# Substitutions in a minibinder against a polygalacturonase inhibitor 2-like protein

The target was a polygalacturonase inhibitor 2-like protein from a legume of the IRL clade, possibly a single domain of it. Its site comprised a strand running from A54 to D57, neighbouring leucines, and polar residues such as S47, N61 and E76. Every structure and binding outcome here was computed, and nothing was measured.

Target sequence: MANWDDYDETETEEPEEASLCLMADTKDKELHYIGSRNRLSGKIPASLANLNLAFLDLSRNALEGDASVFFGSKKETQQIVLGNNKFGFDFGKVGLSKNLEKLDLRNNKIYGTLPEGLTALKFLHKLNVSSNNLCGQIPSLRFDETSYAHNKCLCGSPLPPCKT

Starting binder, 71 residues: MRKEIPISGVLKLKDGREFSSKIAVFEDTDIPEVVKLYLELMEFIAKGNEDDEAVITIKTPDRTYIFRKKN

Computed backbone of the complex, before any changes:
Amino acid sequence: MANWDDYDETETEEPEEASLCLMADTKDKELHYIGSRNRLSGKIPASLANLNLAFLDLSRNALEGDASVFFGSKKETQQIVLGNNKFGFDFGKVGLSKNLEKLDLRNNKIYGTLPEGLTALKFLHKLNVSSNNLCGQIPSLRFDETSYAHNKCLCGSPLPPCKT
Amino acid sequence: MRKEIPISGVLKLKDGREFSSKIAVFEDTDIPEVVKLYLELMEFIAKGNEDDEAVITIKTPDRTYIFRKKN
């Protein structure tokens, strides 16, 4: 609907403030707003699949839809932080960057299984998929049960064994 | 060594709420293209909050971009 490309009248303007200096935005601001007032439908724009990010943090924004656009085996992404949103997609079907160090998907509506490819990630040292709708056997990894808690039907170490 | 270029985004809604996010891209990345795509993400979030008057600030190491809806 609204289009920021229409912000200017005739052409795309580049409203740069050349007088502003680079400065780190280091302030940690808790935006713990998850409200029913958010009427978000649809999915993250597909054009974002073109980004090969090193780091991504969209946590705590009540975002909905399919965030699989940020995943892929050809990506070089090191950290993906999407916690505390309403994302829903089949995690078992995404590709994983071999460079992943941190993957925080907690408190979403993500479903499917944990991809076996997680076991091949040599640099992965932080994983949290708790409070989602995941099922199936947990791959052989080194994370404790808090990383997997509050899912639909995850099983296998560190959780109780899967039933036949 | 591949350098990472930090880029941050702040969305300020008309009711005073703010959304902050951070990304990093690799040094050979087309920064104007990233800014364009980051703006699309911020616009998506603003629409989800039913805000047509949000102000979006995107900061790169060299520049700060400020976007406003124009009538």

In the starting model, the binder's second strand paired with the target strand through backbone hydrogen bonds from binder K22 and A24. The binder's helix lay against target L48, L51, L58 and L63. Each mutant was built on the incumbent, the best design up to that point, and compared with it.

## I23→Y

In our computational screen, I23→Y was predicted to weaken binding. Binder I23, on the pairing strand, had rested against target L53 and L56. The mutant gave no reliable pose, so the cause was uncertain, but a large ring with a polar tip may have fitted poorly among the leucines.

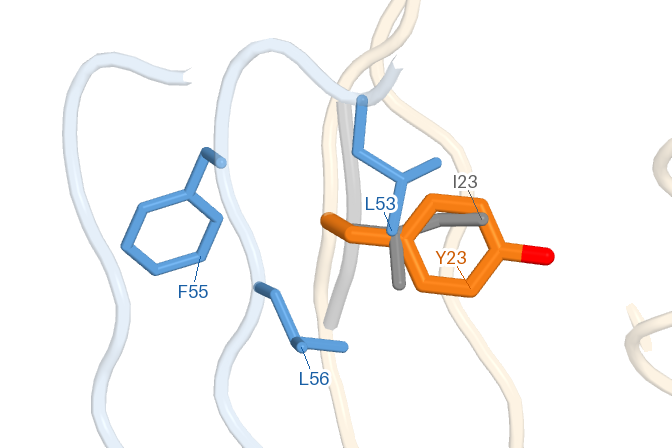
I23→Y overlaid on the earlier pose near target L53, F55 and L56, with the old side chain gray, the new one orange and target residues blue. Dashes in these pictures mark polar contacts in a single prediction; the text counts only contacts that most of the models share.

## E4→R

The E4→R mutant was expected to bind more strongly than the incumbent. On the binder's first strand, arginine kept the glutamate's contact with target A54 and added a hydrogen bond to target Q78. Its reach and hydrogen-bond donors probably helped, although the pose shifted and binder F26 lost target N52. This mutant became the incumbent.

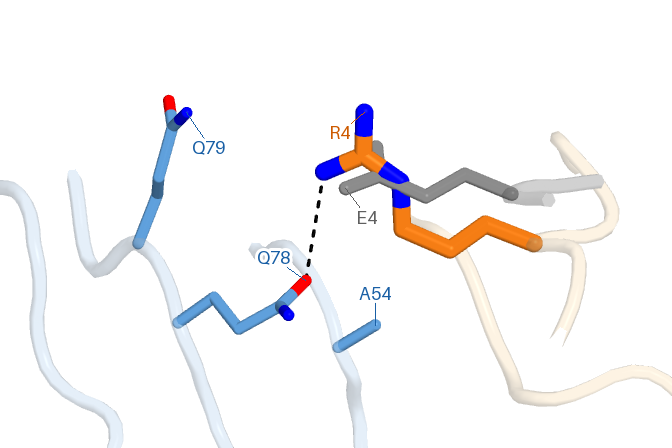
E4→R with target A54, Q78 and Q79.

## F26→N

Introduced into this binder, F26→N was a large predicted setback. The ring, on the pairing strand, had lain against target A54 and E76. No dependable pose emerged for asparagine, leaving only the inference that a small polar group could not replace that broad surface.

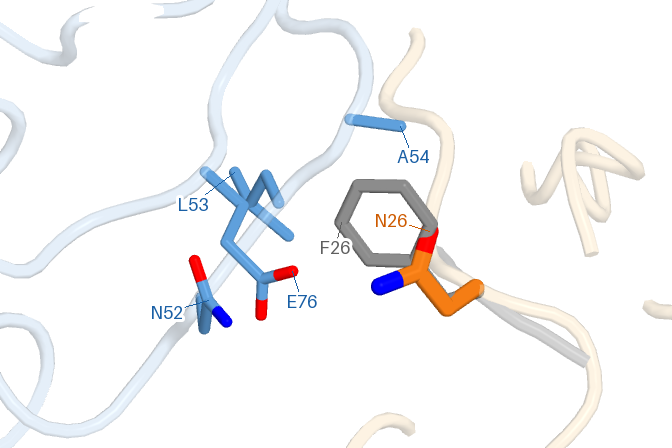
F26→N overlaid on the earlier pose near target N52, L53, A54 and E76.

## S20→G

Following S20→G, the complex showed essentially unchanged predicted binding. Both residues hydrogen-bonded to target N61 through the backbone of the pairing strand, despite a shift in pose, so the serine side chain seemed dispensable. The incumbent stayed.

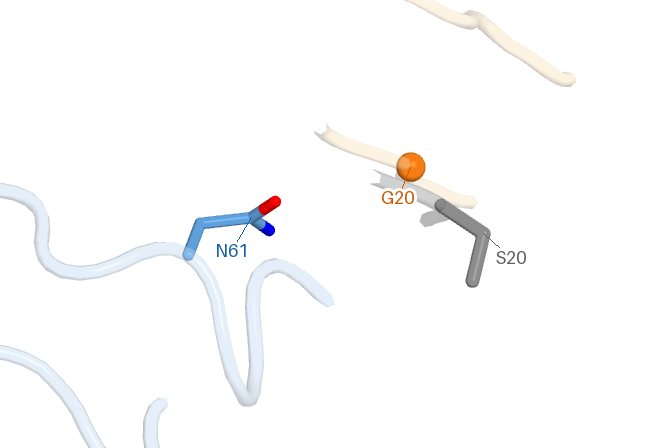
S20→G with target N61.

## R2→F

The screen predicted weaker binding for R2→F. Binder R2, in the N-terminal loop, had formed a salt bridge with target E76. Phenylalanine instead leaned on target Q78, and binder F26 regained target N52 as the pose moved. These contacts apparently did not compensate for the lost charge pair.

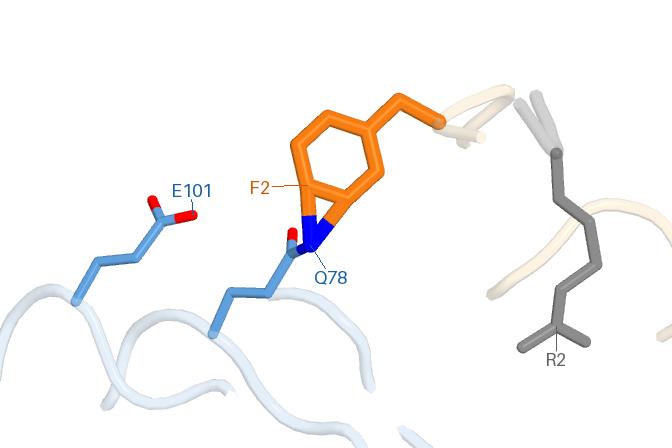
R2→F near target Q78 and E101, with the old binder overlaid on the new pose.

## F44→V and G48→N

The mutant carrying F44→V and G48→N was expected to outperform the incumbent. On the binder helix, valine kept the ring's contacts with target G42, K43 and P45 but lost target I44. Asparagine grazed target G42 and A62 to E64, where glycine had made no lasting contact.

In the shifted pose, binder I45 reached target N61 and binder K47 hydrogen-bonded to the backbone of target L40, while binder L37 left target S47. The helix may have settled better against these loops, but neither substitution was tested alone. Both were carried forward.

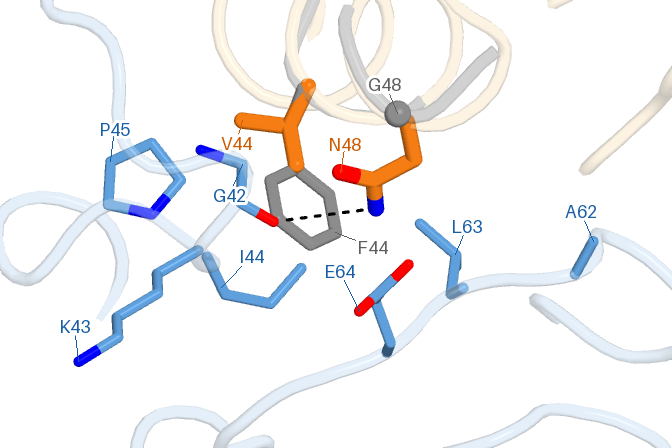
F44→V and G48→N near target G42 to P45 and A62 to E64, with the old binder overlaid on the new pose.

## T64→Y

T64→Y was a predicted setback for binding. Threonine, on the binder's fourth strand, had only brushed target D28 and K29, and tyrosine found no steady partner. The shifted pose added contacts elsewhere, including a salt bridge from binder R63 to target D25, so the contacts did not explain the decline.

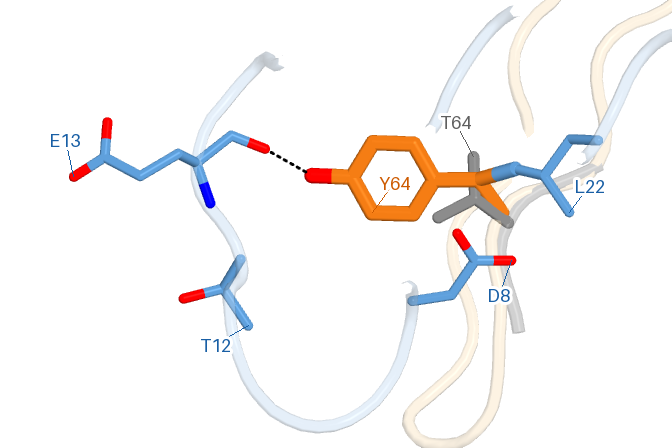
T64→Y near target D8, T12, E13 and L22, with the old binder overlaid on the new pose.

## I23→V and D62→P

Following I23→V and D62→P, predicted binding was severely impaired. Valine still touched target L53 and L56. In a binder loop, proline skimmed target T12 where aspartate had skimmed target K27, and the pose moved. Valine may have filled its space less well, or proline may have strained the loop, but their effects could not be separated.

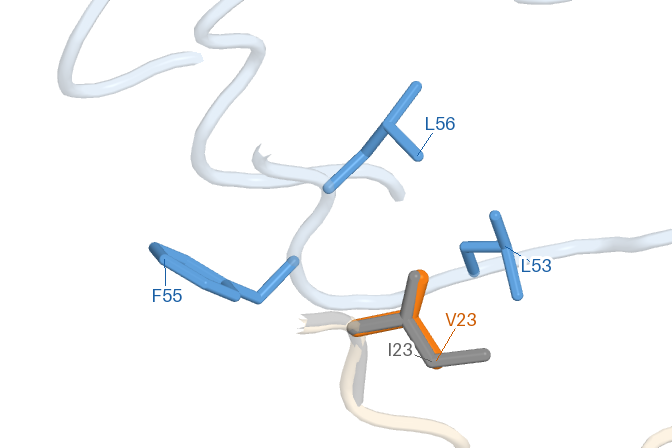
I23→V near target L53, F55 and L56, with the old binder overlaid on the new pose.

## A24→V

In the screen, A24→V was predicted to weaken binding. Valine preserved alanine's backbone hydrogen bonds with target A54 and F55 and added side-chain contact with both, while binder K47 lost its bond to target L40. Extra bulk may have been unwelcome where the two strands met.

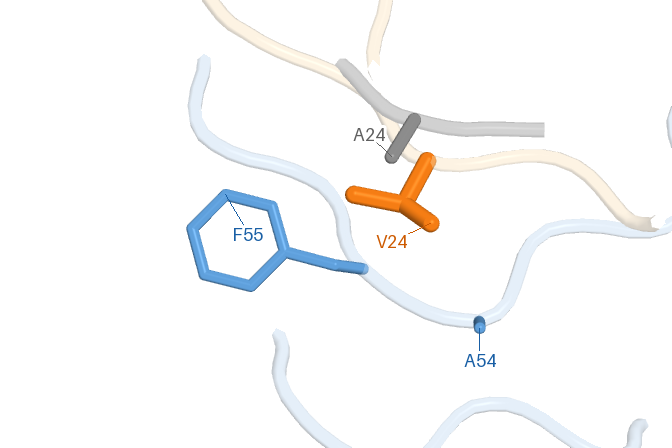
A24→V with target A54 and F55.

## S21→I

The S21→I mutant was expected to bind far more weakly than the incumbent. Both residues touched target L58 from the pairing strand, but the pose shifted. Binder L41 exchanged target L58 for I44, binder E40 lost its hydrogen bond to target S47, and binder V44 left target K43. The branched side chain plausibly crowded the helix out of position.

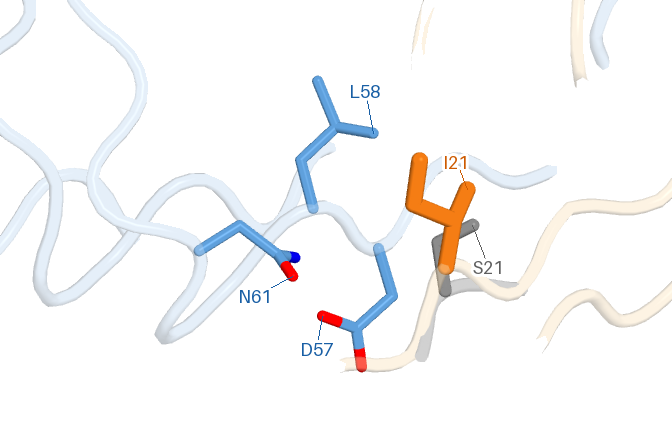
S21→I with target D57, L58 and N61.

## A24→L

Introduced into the incumbent, A24→L was a predicted setback. The backbone bonds to target A54 and F55 survived, and leucine added contact with target F55. As with valine, more contact brought no benefit, suggesting limited room here.

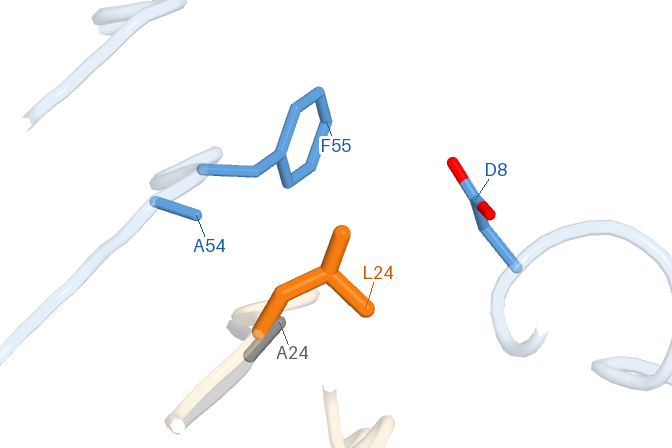
A24→L near target D8, A54 and F55, with the old binder overlaid on the new pose.

## L41→F

Following L41→F, the complex showed improved predicted binding. From the binder helix, leucine had touched target L48 and L58. Phenylalanine kept both, reached target I44, P45 and F70, and formed a backbone hydrogen bond to target S47. The ring seemed to fill a hydrophobic hollow that leucine only partly occupied.

As the pose adjusted, binder I23 exchanged target L56 for L48, and binder E40 lost its bond to target S47. This mutant became the incumbent.

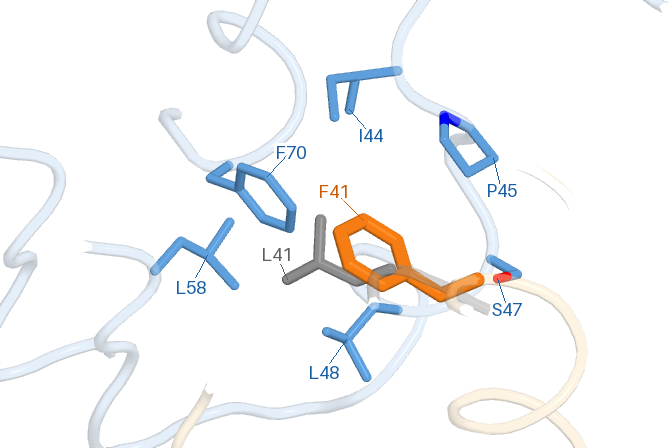
L41→F with target I44, P45, S47, L48, L58 and F70.

## F19→M, K36→R and L39→F

The screen predicted stronger binding for F19→M, K36→R and L39→F together. On the pairing strand, methionine retained the ring's contacts with target N61 and L63 and added target L40, perhaps through its flexibility. On the binder helix, position 36 had no steady partner before or after, and position 39 lost a faint contact with target Y33. The pose also moved, and no substitution could be credited individually. All three were carried forward.

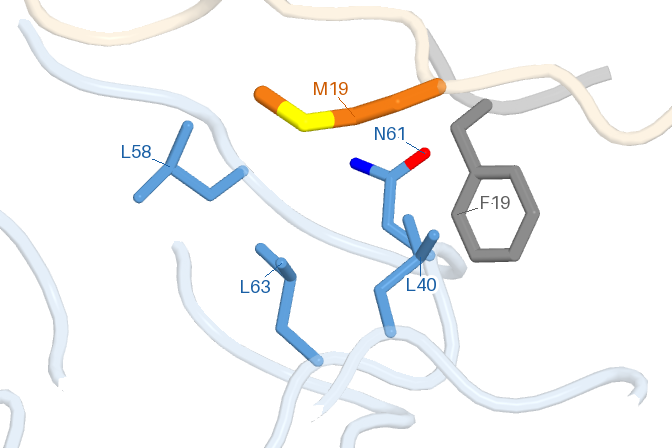
F19→M with target L40, L58, N61 and L63.

## A24→I

The A24→I mutant was expected to bind much more weakly than the incumbent. Isoleucine kept the backbone pairing and pressed on target A54 and F55, but lacked alanine's contact with target W4. In the shifted pose, binder I23 and Y38 both lost target L48. Bulk at this position again appeared to disturb the surrounding interface.

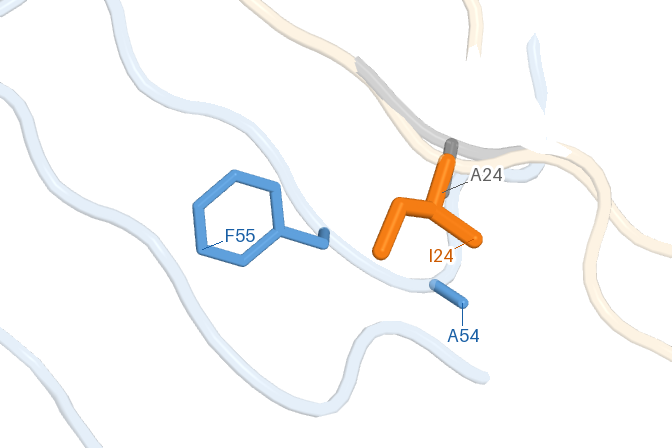
A24→I near target A54 and F55, with the old binder overlaid on the new pose.

## F41→L

The reversion F41→L was a predicted setback. Leucine held only target L48, giving up target I44, P45, L58 and F70 and the backbone bond to target S47. Added contacts along the pairing strand apparently could not compensate, supporting the view that the hollow needed the larger side chain.

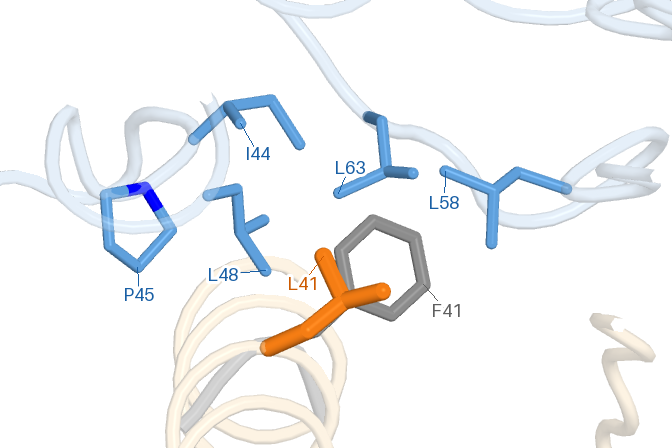
F41→L near target I44, P45, L48, L58 and L63, with the old binder overlaid on the new pose.

## V25→L and F41→L

Following V25→L and F41→L, predicted binding fell sharply. On the pairing strand, valine had grazed target N52 to A54, whereas leucine packed against target L51 and L53. Binder L41 retained only target P45 and L48 of the ring's partners. The drop exceeded that for F41→L alone, suggesting that V25→L added to the harm despite its firmer contacts.

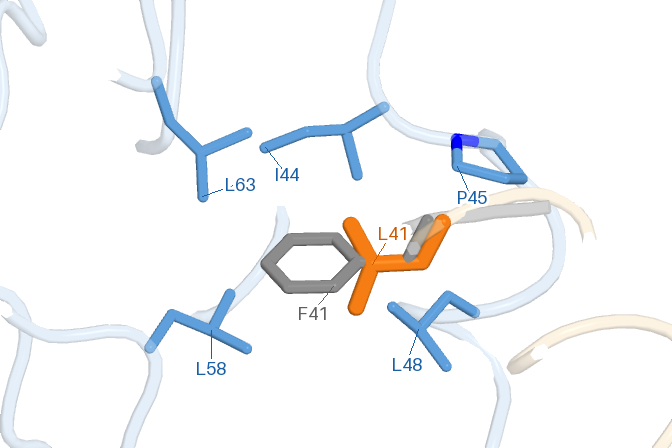
F41→L in the double mutant near target I44, P45, L48, L58 and L63, with the old binder overlaid on the new pose.

## E43→D and P61→I

In the screen, E43→D with P61→I was predicted to weaken binding. Neither acid at binder helix position 43 had a steady partner, and isoleucine lost the loop proline's slight contact with target E14. The pose shifted and binder F41 lost target F70, a possible cause that could not be assigned to either substitution.

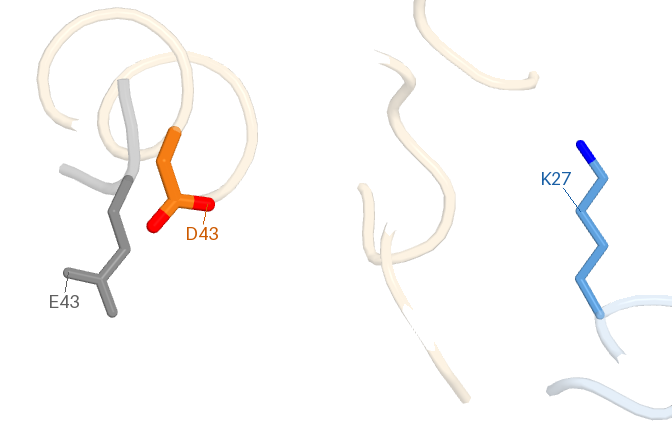
E43→D with target K27.

## R4→Q, K14→Q and E43→D

The mutant carrying R4→Q, K14→Q and E43→D was expected to bind more weakly than the incumbent. Binder Q4 kept target A54 and the hydrogen bond to target Q78 but lost target A2. Binder loop position 14 remained unengaged, while binder D43 gained a hydrogen bond to target Y7. In the shifted pose, binder I23 lost target L48 and binder L37 lost target S47. Those losses may have mattered, but the responsible substitution was unclear.

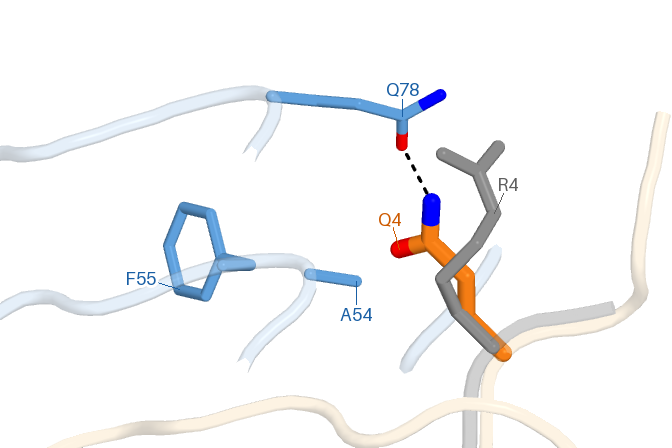
R4→Q near target A54, F55 and Q78, with the old binder overlaid on the new pose.

## What the predictions favored

The best design combined E4→R, F19→M, K36→R, L39→F, L41→F, F44→V and G48→N. Its interface was modelled with confidence, and its predicted binding far exceeded that of the starting binder.

Final binder: MRKRIPISGVLKLKDGREMSSKIAVFEDTDIPEVVRLYFEFMEVIAKNNEDDEAVITIKTPDRTYIFRKKN

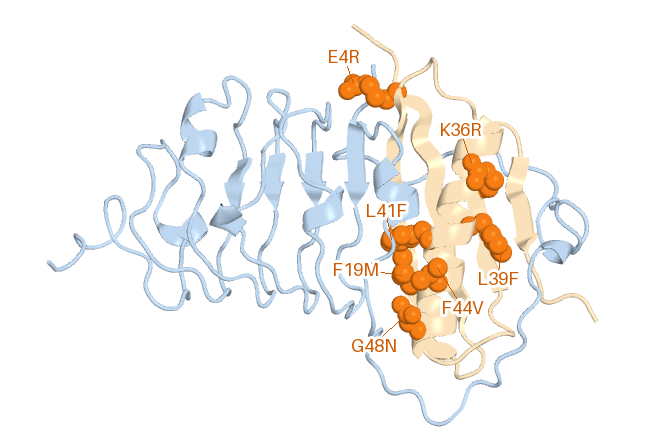
The final complex, with the target pale blue, the binder pale orange and side chains that differ from the start as orange spheres.

The predictions favored a binder strand paired with target A54, F55 and D57, with small side chains at binder positions 21 and 24. Isoleucine suited binder position 23, against target L48 and L53, and phenylalanine suited position 26, over target A54 and E76. On the helix, they favored an aromatic ring at position 41, in the hollow formed by target I44, P45, L48, L58 and F70. Arginines at binder positions 2 and 4 suited target E76 and Q78. Binder M19, V44 and N48 met the target's loops, though they were supported only in combination with other substitutions.

The changes to avoid, by these predictions, were added bulk at binder positions 21 and 24, tyrosine at 23 or 64, and loss of the charge at 2 or the rings at 26 and 41.